# Minibinder replacements against an antirestriction protein

The target was an antirestriction protein from Pseudomonadota.

Target sequence: MASITATLVPEHQRLLITPKLFKQYFPFKIEPVVYYFARHLCKDYHGAYWHFYTLSNGGFYIAPDSAEPFSFISENGHEGQVSADAFGLVVSLYAYSHLSFSDNPELSKLCSAHYHALREFALEHGEAMAISRAID

Starting binder: MYTLEELLEMAEEALDNGKSILFIKYYFSKAFVYIDENSEDKEEDEREALEFYKELMERRKNR

Predicted structure:
Amino acid sequence: MASITATLVPEHQRLLITPKLFKQYFPFKIEPVVYYFARHLCKDYHGAYWHFYTLSNGGFYIAPDSAEPFSFISENGHEGQVSADAFGLVVSLYAYSHLSFSDNPELSKLCSAHYHALREFALEHGEAMAISRAID
Amino acid sequence: MYTLEELLEMAEEALDNGKSILFIKYYFSKAFVYIDENSEDKEEDEREALEFYKELMERRKNR
Repeated sequence: MASITATLVPEHQRLLITPKLFKQYFPFKIEPVVYYFARHLCKDYHGAYWHFYTLSNGGFYIAPDSAEPFSFISENGHEGQVSADAFGLVVSLYAYSHLSFSDNPELSKLCSAHYHALREFALEHGEAMAISRAID
Repeated sequence: MYTLEELLEMAEEALDNGKSILFIKYYFSKAFVYIDENSEDKEEDEREALEFYKELMERRKNR
């Protein structure tokens, strides 16, 4: 039995690590789409500093640096409130799901793999039920 | 297909032409992919590229 652990990426290592995970696609595809979903799902979101996390199963997500909870409305109309960390998981999953349908097969495969790895971490998260409802 | 030196020059040109930081990050992302696929001494090339990135970010901050 192995728990999936998350490790904070030091800011000075972000540009070394993200190409290993996402090739050239992180700055123009992955990161902006995460921020799009942050704005789309949470009307009160107006920007934040974000932490980057690698997962022991090869996954990755980003999450806002905030002590305050985030109120969101999922695309299926479910309303909820989650921690900043769980909000980051949700919007990262939305971004990976969206990009897995890209016409670019390399990007599609990368995001499908990251979706599944992050989904496994989300099942172990303390807010797993709220996350599950948000990504339904 | 661009070499490592060409990609780093494109990143510097993006800075000099006032393009958004996303272009600088994009060219460095391609540079790190190139290093991973082609370099004989990957750790040294990664270290040098990161130092150049830091230099460009300091120049950007100070303009």

Nothing here was measured; all structures and outcomes are computed predictions.

## L22->V, K25->I, Y26->V and F32->V

All four sites lay on binder helix 2. L22, K25 and Y26 together covered target Q24, P27 and F28, while binder F32 rested on target L15, L16 and P19. Predicted target engagement fell relative to the starting design, which remained the baseline. The variant could not be placed reliably, perhaps because shrinking two aromatics to valine removed too much packing surface.

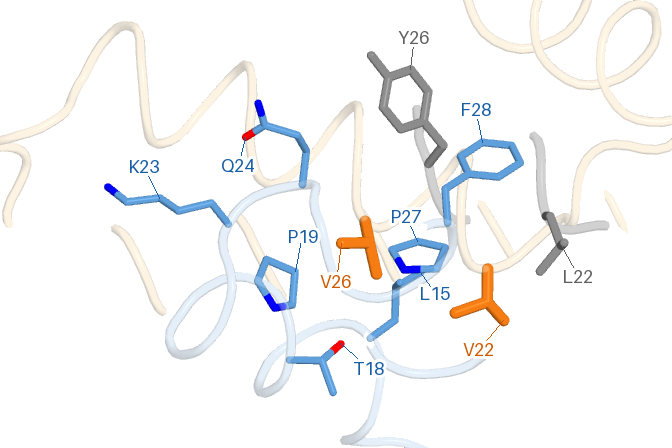
L22->V and Y26->V overlaid on the earlier pose near target Q24, P27 and F28, with old side chains gray, new ones orange and target residues blue. Only one of the repeated predictions is pictured each time, with dashes for its possible hydrogen bonds; some don't hold up in repeat predictions, and the text doesn't count them.

## K25->W, Y26->T, F32->I and E46->Q

Binder K25, Y26 and F32 were replaced again, along with helix 3's E46, which touched target L16 and formed a salt bridge with target K20. These replacements probably left the binder binding less tightly. No dependable pose emerged. Glutamine lacks the charge for that bridge, and beta-branched threonine and isoleucine may have strained helix 2.

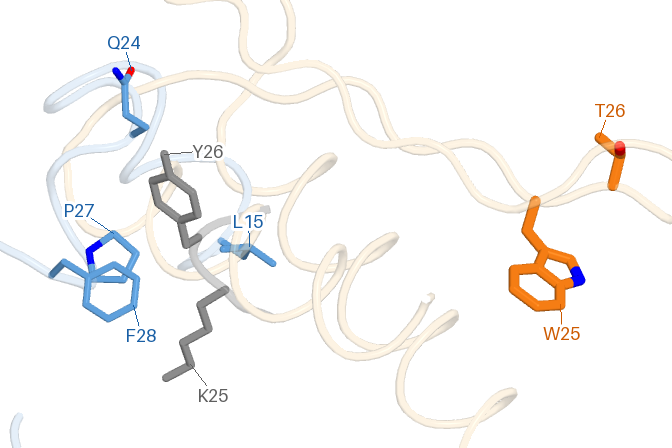
Y26->T and K25->W overlaid near target Q24, P27 and F28.

## F23->M, K25->Y, E46->W and Y53->T

Binder F23, K25 and Y53 touched target F28, P27 and L15, respectively, and binder E46 paired with target K20. The combination was expected to weaken binding. Its placement was uncertain, but losing two contacting rings and a salt bridge plausibly outweighed any benefit from the new aromatics.

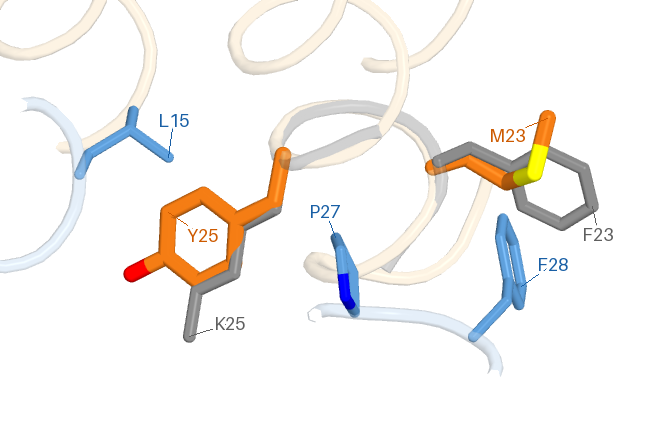
K25->Y and F23->M overlaid near target P27 and F28.

## K25->N and Y26->V

Binder K25 lay against target P27, and its neighbor Y26 against target Q24 and F28. This variant was modelled as a worse binder than the baseline, with no settled pose. Both new residues are shorter and less suited to helices, which may explain the loss.

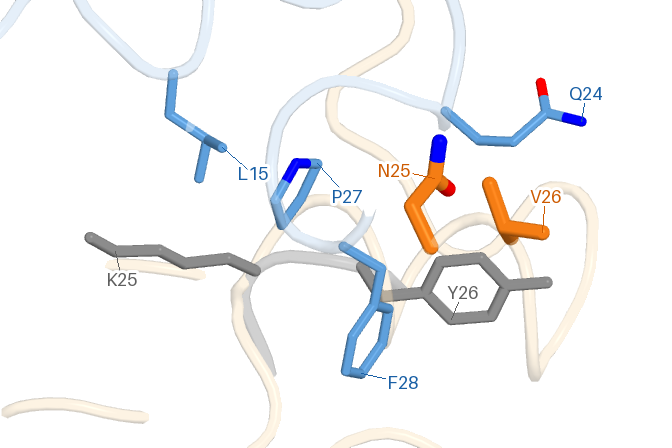
Y26->V and K25->N overlaid near target Q24, P27 and F28.

## V33->M and E37->M

Late in binder helix 2, V33 packed against target K23 while E37 formed a salt bridge with it. The variant's predicted hold on the target was weaker. Its contacts were unresolved, though removing the lysine's charge partner was a possible cause.

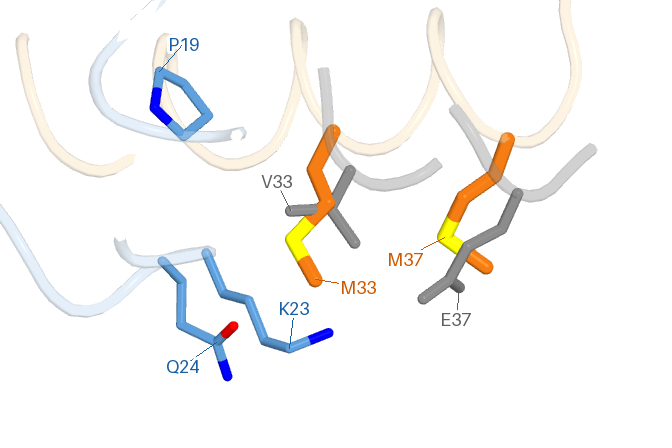
V33->M and E37->M near target K23 and Q24.

## L22->E and Y53->R

Binder L22 sat on target P27 and F28, and binder Y53 on target L15. The variant's affinity was estimated to be lower than the baseline's. No clear binding mode appeared; charged groups likely suited these nonpolar partners poorly.

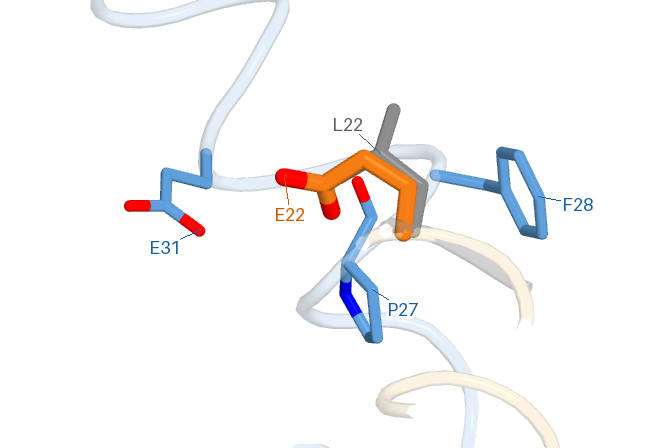
L22->E overlaid near target P27, F28 and E31.

## F23->V and L50->I

Binder F23 met target F28, while helix 3's L50 only grazed target H12 and L16. The computed effect was reduced target engagement. The pose was uncertain, and valine may have been too short to replace the ring-to-ring contact.

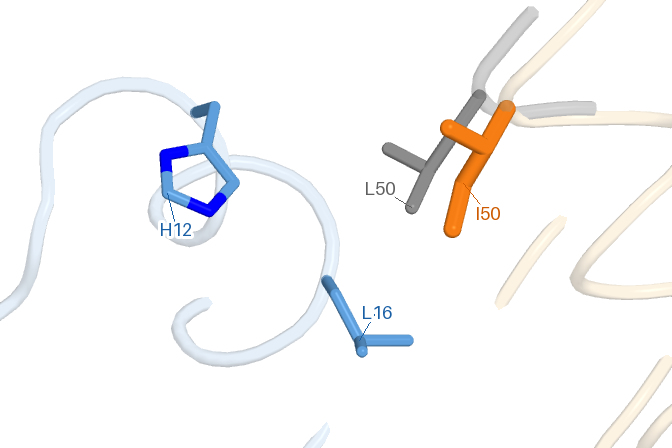
L50->I near target H12 and L16.

## V33->Y and D36->Q

On binder helix 2, V33 touched target K23 and D36 brushed target K20. The pair was predicted to leave the binder less tightly bound. There was no reliable pose to show whether tyrosine's bulk or the lost negative charge mattered.

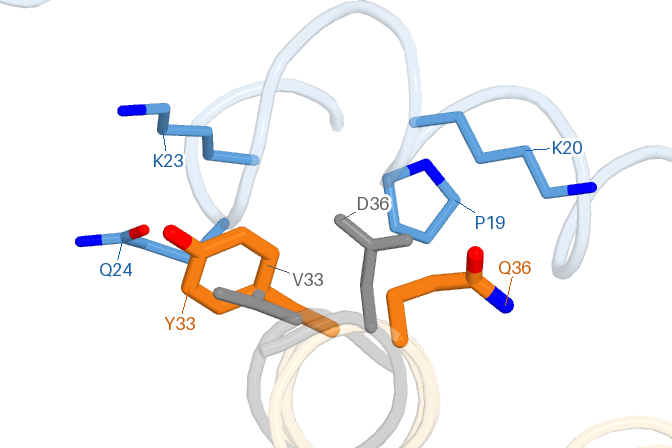
V33->Y and D36->Q near target K20 and K23.

## S20->P and V33->I

Binder S20 lay in a loop with no lasting target contact, while V33 met target K23. These replacements were expected to weaken binding. The variant had no clear placement, possibly because proline restricted the loop leading into helix 2.

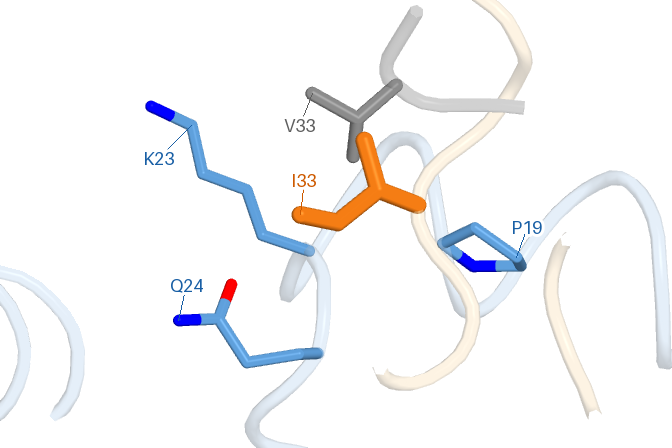
V33->I near target P19, K23 and Q24.

## K25->I and Y26->H

Binder K25 and Y26 together covered target Q24, P27 and F28. The variant was predicted to bind worse than the baseline, still the starting design. Its contacts could not be assigned, but the smaller side chains may have covered this target loop less fully.

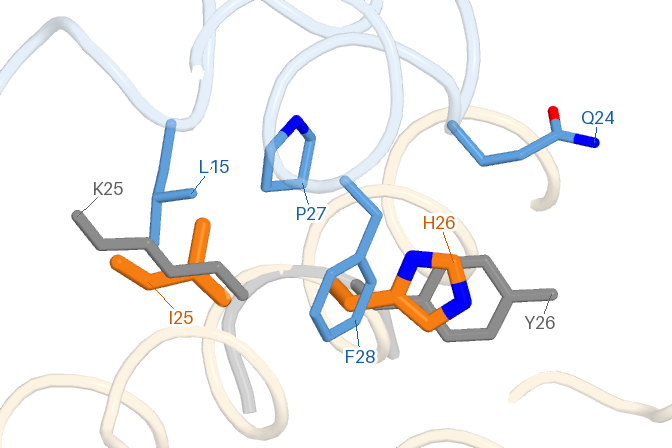
Y26->H and K25->I near target Q24, P27 and F28.

## L22->A and Y53->F

Binder L22 touched target P27 and F28, and binder Y53 touched target L15. The variant's modelled hold was far stronger, and it became the baseline.

Binder A22 kept only the contact with target F28, while F53 stayed on target L15. Alanine may have relieved crowding and favored the helix, and dropping tyrosine's hydroxyl may have suited the nonpolar leucine. Neither replacement was tested alone.

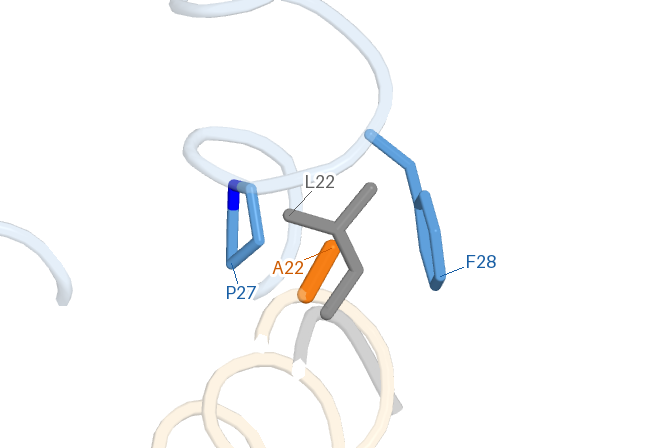
L22->A near target P27 and F28.

## F23->Q, S29->L, E46->V and F53->I

Binder F23, S29 and F53 met target F28, P19 and L15, respectively, and binder E46 met target L16 and K20. Estimated affinity was far below the new baseline's, and no trustworthy pose emerged. The loss of two rings and a salt bridge could have contributed, as could crowding by leucine.

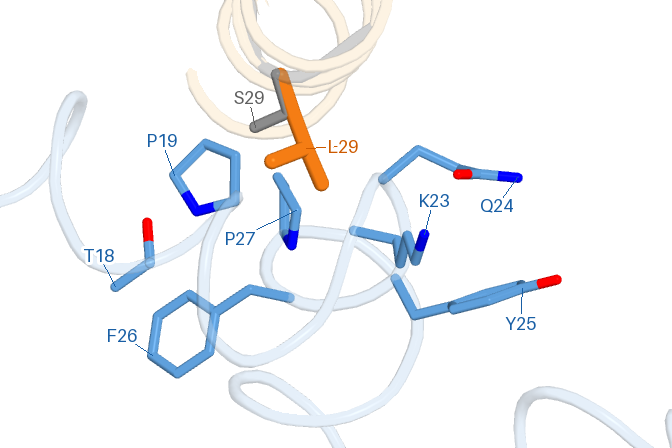
S29->L overlaid near target P19, K23 and Q24.

## K25->P and K54->N

Binder K25 now touched target L15 and P27, while helix 3's K54 had no consistent partner. Predicted target engagement dropped sharply. The pose was unresolved; proline, which cannot donate a backbone hydrogen bond, likely disrupted helix 2.

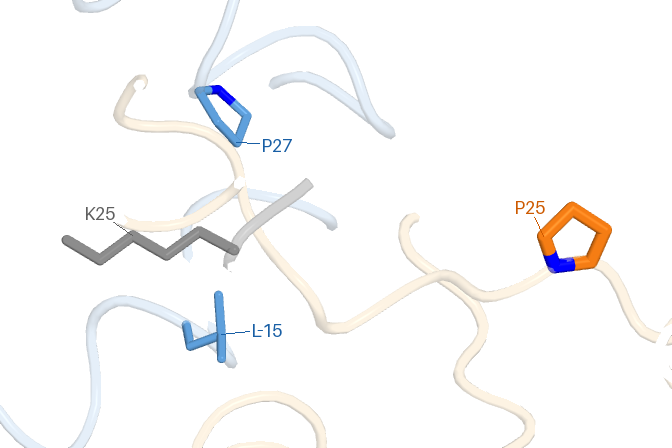
K25->P overlaid near target L15 and P27.

## V33->I and K42->P

Binder V33 rested on target K23, and helix 3's K42 made no stable target contact. The pair probably left binding about as tight, and was not carried forward. Binder I33 reached target Q24 as well as K23, but binder F32 lost target P19, so the changes may have offset each other.

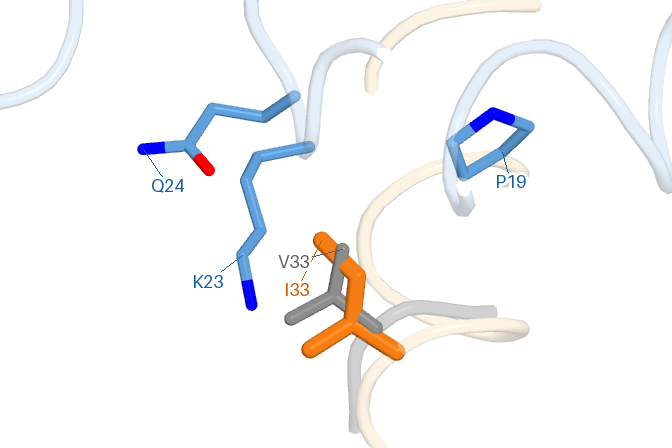
V33->I beside target P19, K23 and Q24.

## L8->A and V33->I

Binder L8, in helix 1, had no regular target contact, while V33 touched target K23. The pair was expected to improve binding, and both replacements entered the baseline.

Binder I33 again added target Q24. Binder K25 gained a salt bridge to target E31, and binder F28 reached target L16 and P19. Meanwhile, binder F32 lost target L15, and binder E46 lost target L16 and K20. Since V33->I had also appeared in worse and comparable variants, the accompanying replacement seemed to matter; L8->A may have shifted the packing between helices.

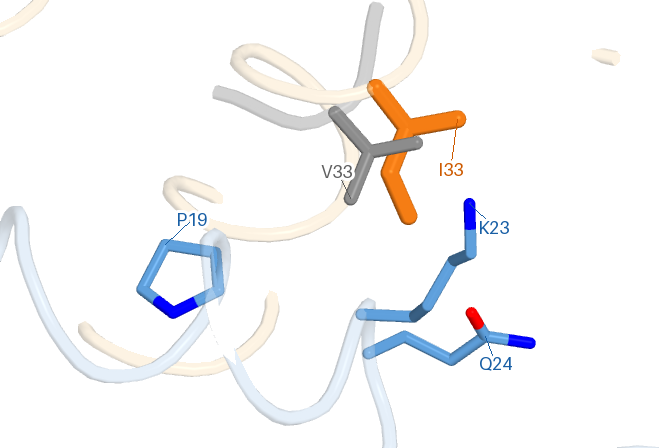
V33->I with target P19, K23 and Q24.

## L7->Y, F28->S, K54->N and K61->R

Binder L7, in helix 1, made no lasting target contact, whereas binder F28 covered target L15, L16 and P19. On binder helix 3, K54 now hydrogen-bonded to the backbone of target H12, and K61 paired with target E11. The variant was modelled as a far better binder and became the baseline.

Binder Y7 still had no steady partner, and S28 kept only target L15. Binder N54 retained the hydrogen bond and added packing against target H12, while R61 preserved the salt bridge. Binder F32 regained target L15 but lost target K20, and binder E46 recovered target L16 and its bridge to K20. The small serine may have let the helices settle differently against the target, although no single replacement could be credited.

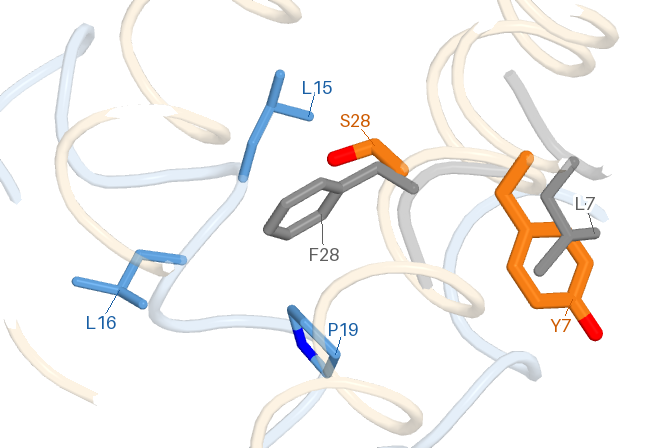
F28->S and L7->Y with target L15, L16 and P19.

## F23->W and Y26->Q

Binder F23 and Y26 both touched target F28, with Y26 also meeting target Q24. The predicted hold was essentially unchanged, so the baseline stood. Both new residues kept target F28, and Q26 hydrogen-bonded to the backbone of target Q24. That bond may have compensated for packing against Q24 lost at binder positions 26 and 29.

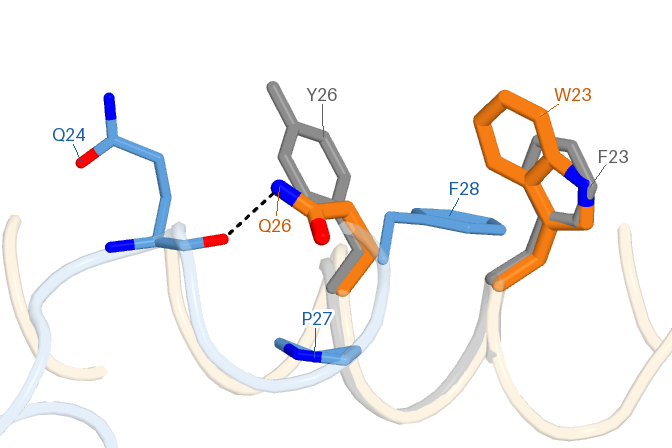
Y26->Q and F23->W near target Q24, P27 and F28.

## Final design and what the target wants

The best design carried L7->Y, L8->A, L22->A, F28->S, V33->I, Y53->F, K54->N and K61->R. It was predicted to bind far better than the start, with a confidently modelled interface.

Final binder: MYTLEEYAEMAEEALDNGKSIAFIKYYSSKAFIYIDENSEDKEEDEREALEFFNELMERRRNR

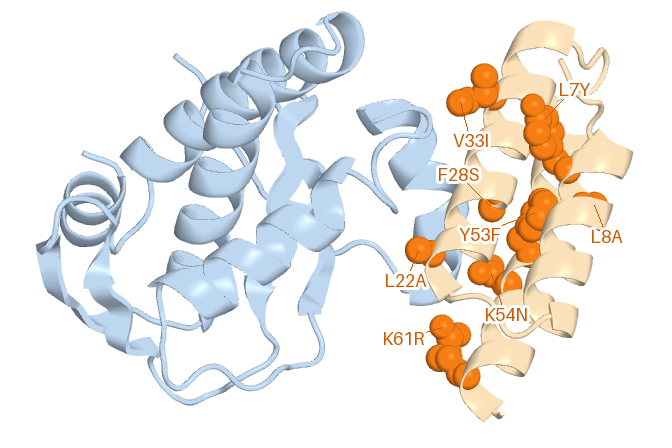
The final complex, with the target pale blue, the binder pale orange and side chains differing from the start as orange spheres.

The predictions favored covering two largely nonpolar target patches. Target L15, L16 and P19 took the ring of binder F32, supported by L50 and a small S28. The target loop from K23 to F28 took a small residue at binder position 22, aromatics at 23 and 26, and the carbon chains of binder K25, K30 and I33. Glutamine was tolerated at 26 alongside W23.

Around these patches, the favored design paired binder K25, E46 and R61 with target E31, K20 and E11, respectively, and hydrogen-bonded binder N54 to the backbone of target H12.

Because replacements always came in groups, the warnings are tentative. The predictions favored avoiding proline within binder helix 2, new charges at 22 and 53, loss of the acid at 46, and loss of the rings at 23, 32 and 53.